# Reading the interface of a helical minibinder

The starting design is a 72-residue minibinder with four helices, modelled against a eukaryotic 18S rRNA aminocarboxypropyltransferase.

Starting design: NSREKMIKKLEELLEELKKSGEIDESLAKKVMKIFKSKSDEHSPEKDRVIIKFMKVLWKNEYFEMIKLVINN

Target: MPLAMWDFDHCDPKRCSGKKLARLRVVNIIRTTHRFRGIVLSPNGTQAVSPADRSIVAEHGLAVVDCSWARLEDVPFKKLKTSHDRLLPYLVATNPVNYGRPWKLNCAEAFAACFYITGFPEYAEEVLGKFKWGHAFAKVNGELLRLYSGCKDSTEVVKVQNEWLDKIEQEQVQRQANGV

Modelled complex:
């Protein structure tokens, strides 16, 4: 399956996991004129990635758009030729830059998350295996990734996410009530 | 600049959400403080605010703002 990335140089070169994957020939850096027919993990998505995307990933692959919120208007999203834009649901970053932060996945974690959710754990493990910190992602997110990968579609993924977030929030409320 | 434009979009959305009763003034102020801050310092308090805000955004399908929060 094709793995691709649009690279707009928004990331710190020393810490850009997408550029490392490209150097290792795991991922192809593609031009804005390239039509990508697979799943695209993009800020422009209007639905969460889900197990319903499995056949699209298997047949047409997976791509990411590497950008920052401060520079989103510099990204030519209207010029990107994509068919299946998706957002990642709640997951916890385990990369060294953003360890423990909700949603702050780097490119390698984004590829891996999508592979886990769509039922390709062997590919997720291959991507993460290129990094010394990669083993932590499945440990920290294991239960949540299992829940997401068991969903039927994007609607169920969002439901699982929201129930999980309610649980986390309730645990924090209880902790504060107990005097901590 | 594009940061100022995005902060303006956030400000407008927060006012809309306050008027609809989806968030209160306290949450709106905390969200704005996080995104106006030039510091990228992480804290559990900021994470809790982001989680609360993201729940509202997902519930109401504000996908453009969801993407802004994720990439902040």
């Amino acid at each position: 399956m094709p793995l691709a990335m649009w690279d707009f140089d928004h990331c710190d070169p020393k810490r850009c996991s997408g550029k490392k994957l490209a150097r290792l020939r795991v991922v192809n850096i593609i031009r804005t004129t390239h039509r990508f027919r697979g799943i695209v993990l993009s800020p422009n998505g209007t639905q969460a990635v889900s197990p319903a995307d499995r056949s699209i990933v298997a047949e047409h692959g997976l791509a990411v758009v590497d950008c920052s919120w401060a520079r989103l208007e510099d990204v030519p999203f209207k010029k990107l030729k994509t068919s299946h834009d998706r957002l990642l649901p709640y997951l916890v970053a385990t990369n060294p830059v953003n360890y423990g932060r909700p949603w702050k996945l780097n490119c390698a974690e984004a590829f891996a998350a999508c592979f886990y959710i769509t039922g390709f754990p062997e590919y997720a493990e291959e991507v993460l295996g290129k990094f010394k910190w990669g083993h932590a992602f499945a440990k920290v997110n294991g239960e949540l990734l299992r829940l997401y990968s068991g969903c039927k579609d994007s609607t169920e993924v969002v439901k699982v996410q929201n129930e999980w977030l309610d649980k986390i929030e309730q645990e924090q409320v209880q902790r504060q009530a107990n005097g901590v | 600049n594009s940061r100022e434009k995005m902060i303006k979009k956030l400000e407008e959305l927060l006012e809309e959400l306050k008027k609809s009763g989806e968030i209160d003034e306290s949450l709106a102020k905390k969200v704005m403080k996080i995104f106006k801050s030039k510091s990228d310092e992480h804290s559990p308090e900021k994470d809790r605010v982001i989680i609360k805000f993201m729940k509202v955004l997902w519930k109401n399908e504000y996908f453009e703002m969801i993407k802004l929060v994720i990439n902040n």

Binder helix 1 sits by target Trp69 and Glu73. Helix 3 lies along the target helix bearing Leu165, Asp166 and Glu169, while helix 4 meets target loops around Pro43, Leu87 and Trp103. All structures and binding changes described here are computed, and none has been checked by measurement.

## Helices 1 and 3

Q: Binder Lys5, in helix 1, rests against target Glu73. Is the Lys5Tyr mutant going to bind worse?

A: No, it is predicted to bind about equally, so the starting design remains the current lead. The tyrosine finds no steady partner, which suggests that the original contact matters little.

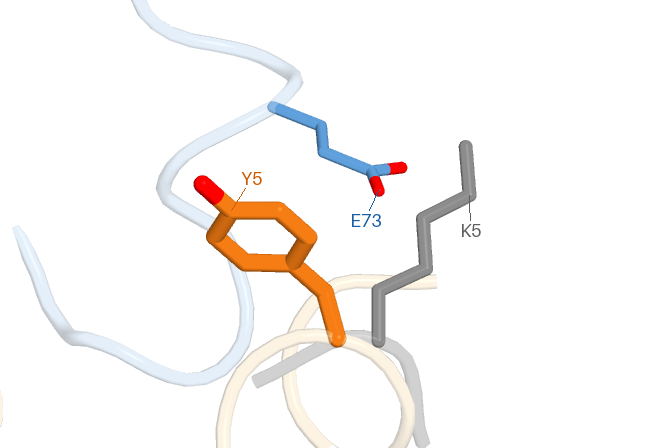
Lys5Tyr near target Glu73, with the old side chain in gray, the new one in orange and target residues in blue. In every panel, a dashed line is a polar contact in that particular model; the text follows the consensus of the predictions, so the two can differ.

Q: Binder Ile51, in helix 3, touches target Tyr90 and Leu165. What would you expect from Ile51Gln?

A: Expect weaker binding, so isoleucine stays. Glutamine keeps both partners and adds target Trp103, but contacts with target Trp69 and Leu72 are lost elsewhere. A polar amide may be poorly compensated for shedding water on this largely nonpolar patch.

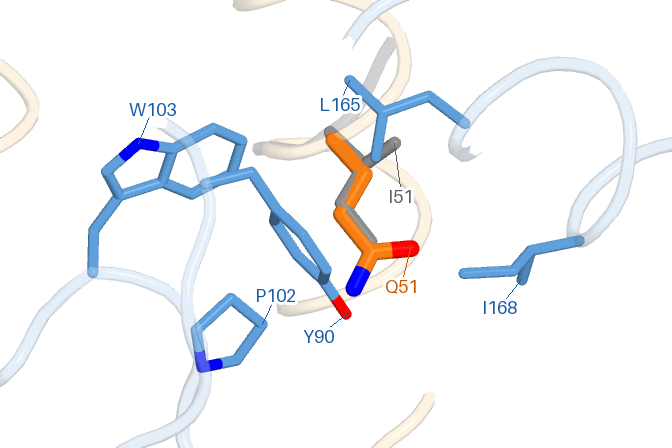
Ile51Gln among target Tyr90, Trp103 and Leu165.

## Helix 4 and the target's tryptophans

Q: Binder Ile70, in helix 4, leans on target Trp103. Is Ile70Leu tolerated without loss of affinity?

A: Yes, and predicted affinity even improves, making this mutant the current lead. Leucine keeps Trp103, reaches target Trp69 and makes a backbone hydrogen bond with target Lys104. The two side chains are the same size, so moving the branch away from the backbone probably improves the fit.

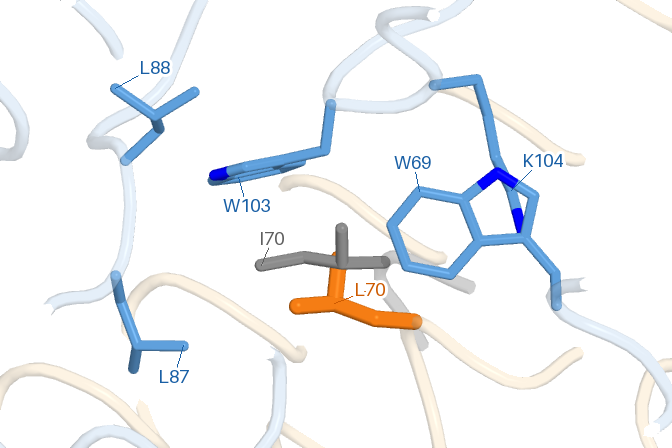
Ile70Leu beside target Trp69, Trp103 and Lys104.

Q: Binder Leu70 now touches target Trp69, Trp103 and Lys104. Does Leu70Ala affect binding?

A: It seems to: predicted binding weakens, and leucine is kept. Of those partners, alanine retains only Trp103. A lone methyl group is probably too small to fill the space.

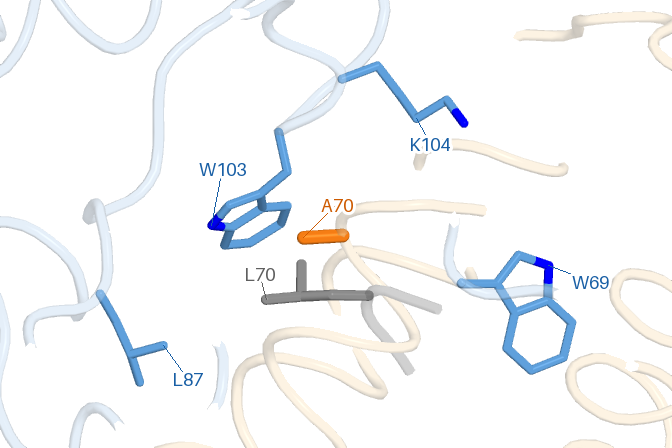
Leu70Ala beside target Trp69, Leu87, Trp103 and Lys104.

## The target's helix and neighbouring loops

Q: Binder Lys55, in helix 3, lies against target Asn162 and Leu165 and forms salt bridges with target Asp166 and Glu169. Will the target be bound less tightly after Lys55Tyr?

A: Yes, far less tightly in the prediction, and the mutation is dropped. Tyrosine touches only Asn162. A rigid, neutral ring seems a poor substitute for a flexible, positive side chain beside two acidic residues.

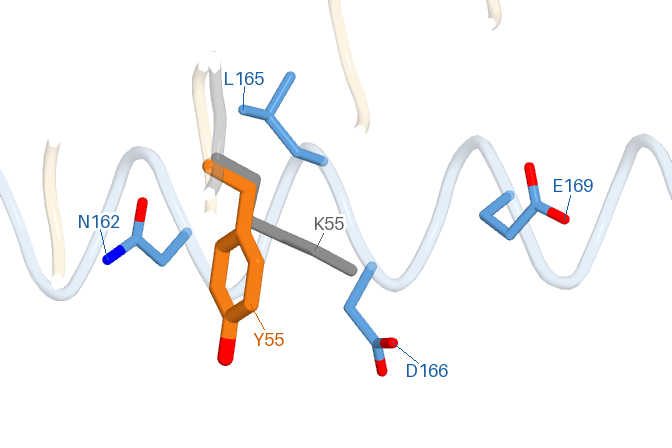
Lys55Tyr facing target Asn162, Leu165, Asp166 and Glu169.

Q: Binder Phe63, in helix 4, sits on target loop residues Thr46 and Leu87. Is the Phe63His mutant going to bind worse?

A: Yes, it is predicted to bind worse, so the current lead stands. Histidine stays on Thr46 and hydrogen-bonds to its backbone, but loses Leu87. The new bond apparently cannot make up for the nonpolar packing.

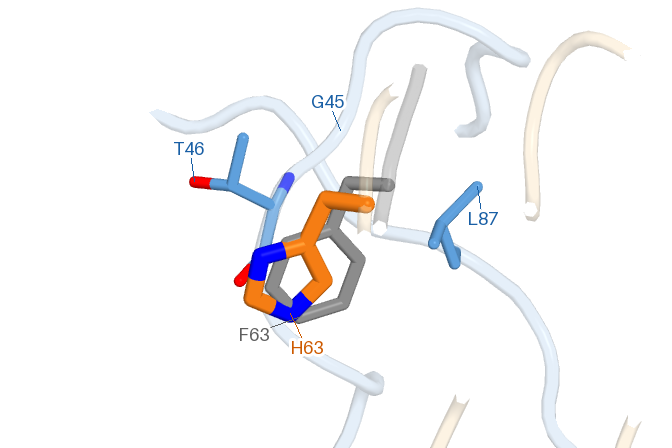
Phe63His beside target Gly45, Thr46 and Leu87.

Q: Binder Lys55 still pairs with target Asp166 and Glu169. What would you expect from Lys55Thr?

A: Expect weaker binding, and lysine stays. Threonine touches target Leu165, and binder Lys59 picks up target Asn162, but both salt bridges vanish. As with tyrosine, the missing charge is a likely cause.

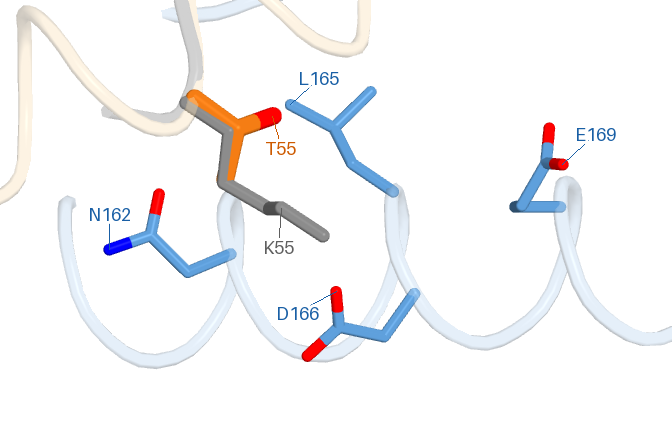
Lys55Thr facing target Asn162, Leu165, Asp166 and Glu169.

Q: Binder Lys67, in helix 4, touches target Pro43 and Leu72 and hydrogen-bonds to target Asn44. Is Lys67Phe tolerated without loss of affinity?

A: No, predicted affinity falls, and the mutation is set aside. The ring meets target Ser42, Pro43, Phe77 and Leu87, but gives up Leu72 and the hydrogen bond. That polar link may be worth more than the added packing, although contacts also shift elsewhere.

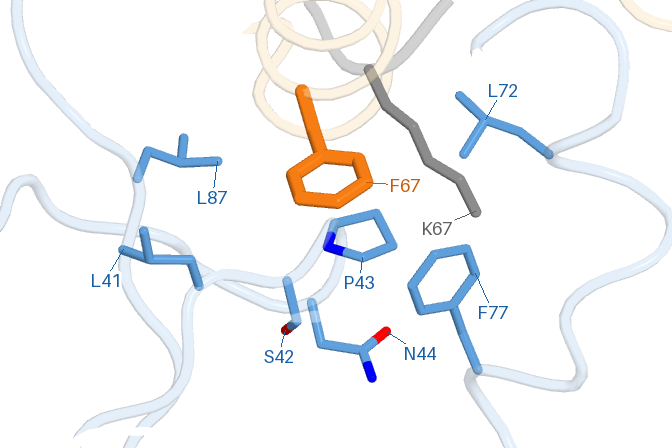
Lys67Phe among target Pro43, Asn44, Leu72, Phe77 and Leu87.

Q: Binder Trp58, in helix 3, nestles among target Ala48, Leu87, Val158 and Gln161. Does Trp58Arg affect binding?

A: It seems to: predicted binding weakens sharply, so tryptophan remains. The mutant cannot be placed on the target with confidence, leaving its contacts unknown. The broad indole ring probably acts as an anchor between the target's loops and helix, a role that charged arginine would fill poorly.

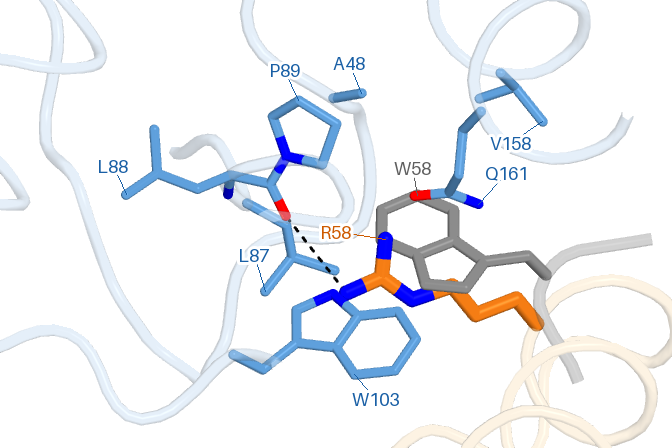
Trp58Arg with target Ala48, Leu87, Val158 and Gln161.

Q: Binder Arg48, in helix 3, touches target Gln172. Will the target be bound less tightly after Arg48Ile?

A: No, about equally tightly by prediction, and the current lead keeps arginine. Isoleucine also touches Gln172, so this contact does not appear to need a charge.

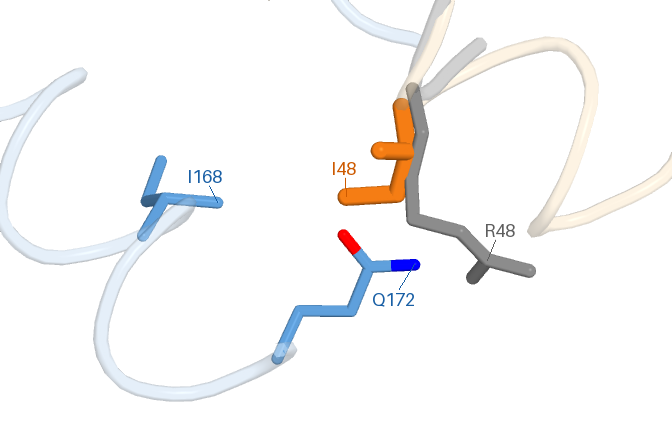
Arg48Ile near target Ile168 and Gln172.

## Between helix 4's loop contacts and helix 3's face

Q: Binder Asn71, in helix 4, lies against target Trp69 and Leu72. Is the Asn71Leu mutant going to bind worse?

A: No, it is predicted to bind better, and Asn71Leu joins Ile70Leu in the current lead. Leucine keeps both partners and adds target Pro43. These nonpolar neighbours probably suit a hydrocarbon side chain better than an amide.

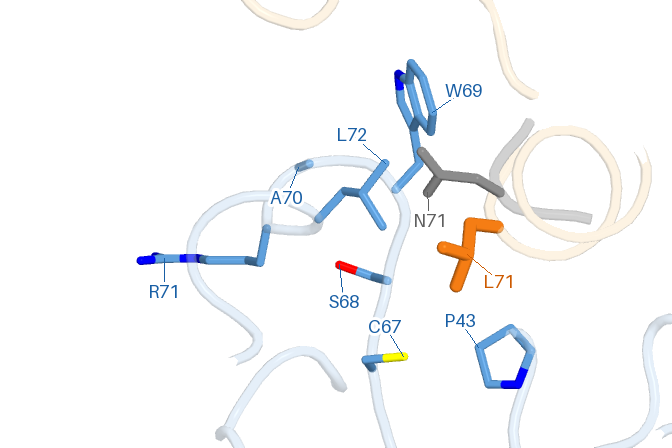
Asn71Leu among target Pro43, Cys67, Trp69 and Leu72.

Q: In this lead, binder Lys55 rests on target Leu165 and pairs with target Asp166 and Glu169. What would you expect from Lys55Arg?

A: Expect roughly unchanged binding, so lysine is retained. Arginine keeps Leu165 and the Asp166 salt bridge but lets go of Glu169. Taken with tyrosine and threonine, this suggests that what matters is a long, positive side chain able to reach Asp166.

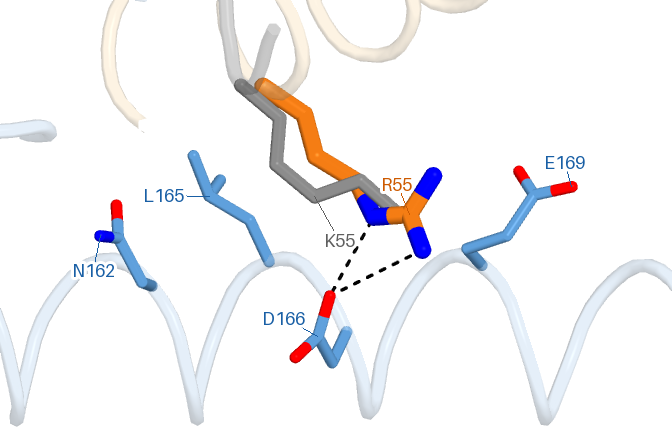
Lys55Arg facing target Leu165, Asp166 and Glu169.

Q: Binder Ile51 now touches target Tyr90, Pro102 and Leu165. Is Ile51Arg tolerated without loss of affinity?

A: Yes, and computed affinity even improves, so the current lead takes on Ile51Arg. Arginine has the same partners, so its own contacts do not explain the gain. Nearby, target Glu169 trades its salt bridge with binder Lys55 for bridges with binder Arg48 and Lys52, which may help. Unlike the shorter glutamine, arginine may also pack with its stem while holding its polar tip clear of the patch.

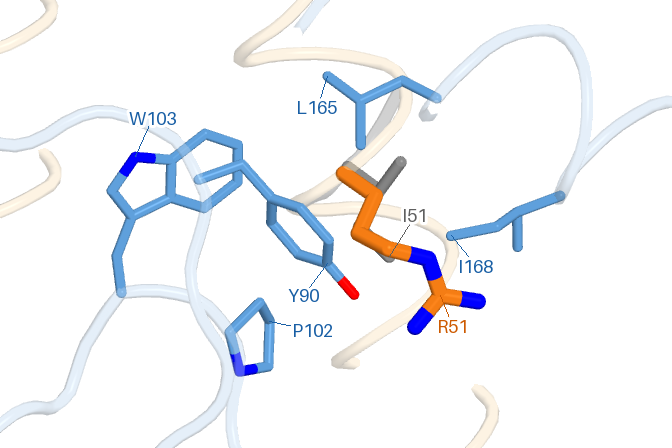
Ile51Arg among target Tyr90, Pro102 and Leu165.

## Helix 4 and the adjoining tail

Q: Binder Phe63 still sits on target Thr46 and Leu87. Does Phe63Asp affect binding?

A: It seems to: modelled binding weakens greatly, and phenylalanine stays. Like histidine, aspartate keeps Thr46 and loses Leu87. The larger penalty may come from removing the ring altogether and putting a charge beside a nonpolar surface.

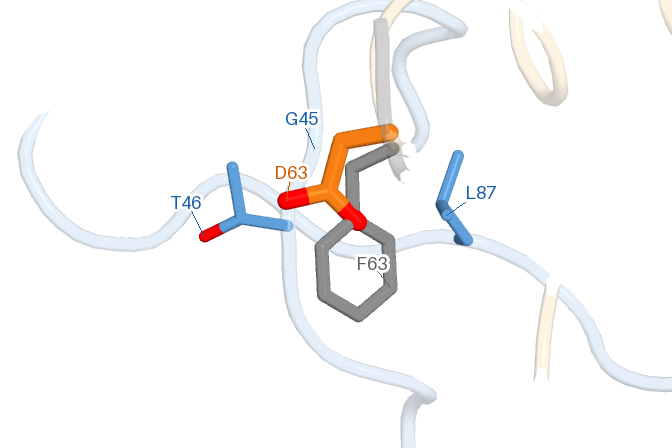
Phe63Asp beside target Gly45, Thr46 and Leu87.

Q: Binder Ile66, in helix 4, only grazes target Leu87. Will the target be bound less tightly after Ile66Trp?

A: Yes, far less tightly by prediction, and the current lead is unchanged. Tryptophan reaches target Pro43, Leu87 and Trp103, while binder Leu71 loses its contact with Pro43 and binder Lys55 no longer packs against target Asp166. The contacts alone do not explain so large a drop, but the bulky ring may crowd its neighbours.

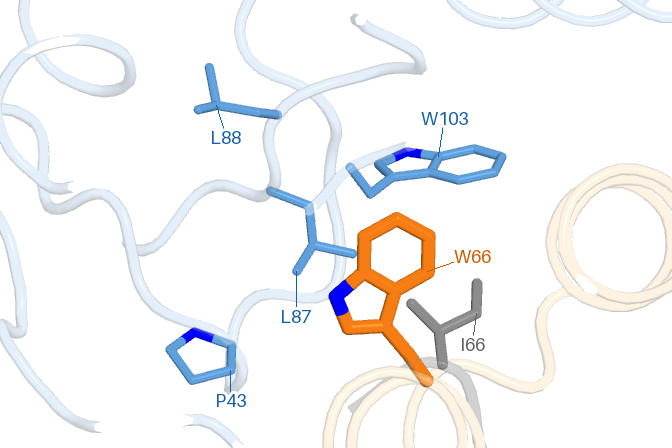
Ile66Trp among target Pro43, Leu87, Leu88 and Trp103.

Q: Binder Asn72, just beyond helix 4, brushes target Lys104. Is the Asn72Glu mutant going to bind worse?

A: No, predicted binding is about equal, and the mutation is not carried forward. Glutamate hardly engages Lys104 either, perhaps because the chain's tip is too mobile to hold a salt bridge.

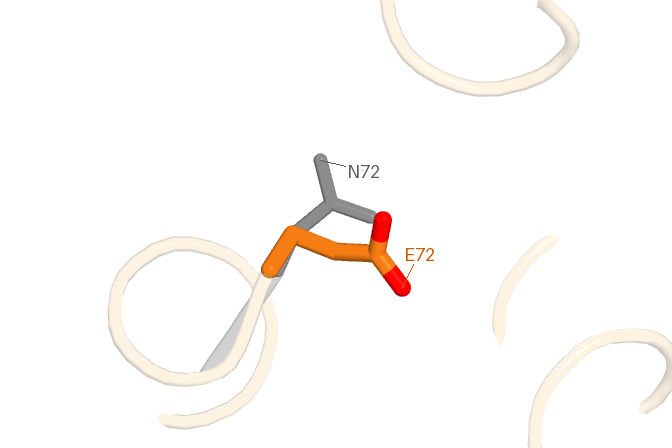
Asn72Glu, with no target residue close enough to be drawn.

## The whole interface

The best design carries Ile51Arg, Ile70Leu and Asn71Leu. It is predicted to bind far better than the starting design, and its interface is modelled with confidence.

Final design: NSREKMIKKLEELLEELKKSGEIDESLAKKVMKIFKSKSDEHSPEKDRVIRKFMKVLWKNEYFEMIKLVLLN

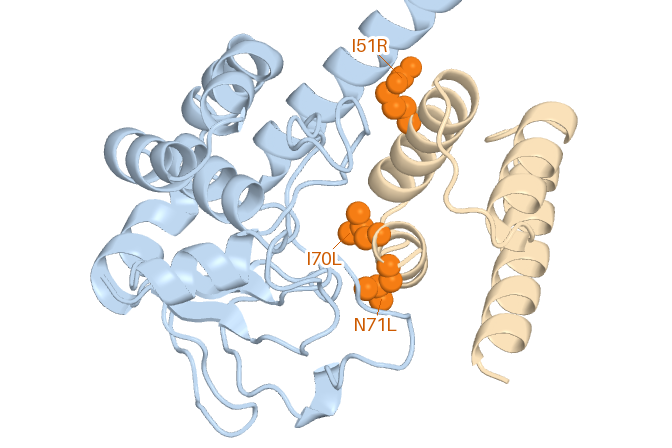
The final complex, with the target in pale blue, the binder in pale orange and the side chains that differ from the start as orange spheres.

Binder helices 3 and 4 carry most of the interface. On helix 3, the predictions favor tryptophan at position 58, between target Leu87 and Val158, and lysine or arginine at 55, facing target Asp166. At 51, over target Tyr90 and Leu165, they favor arginine over isoleucine, and isoleucine over glutamine.

On helix 4, they favor well-fitted nonpolar side chains: phenylalanine at 63 against target Leu87, leucine at 70 against target Trp103, and leucine at 71 against target Pro43 and Leu72. Position 67 does better with lysine, which hydrogen-bonds to target Asn44, than with phenylalanine. Binder positions 5, 48 and 72 each tolerate the one substitution tried.

The predictions argue against removing the binder's positive charge at 55, putting polar or charged residues in place of the aromatics at 58 and 63, shrinking 70, or adding a bulky ring at 66 or 67, even when that ring touches more of the target.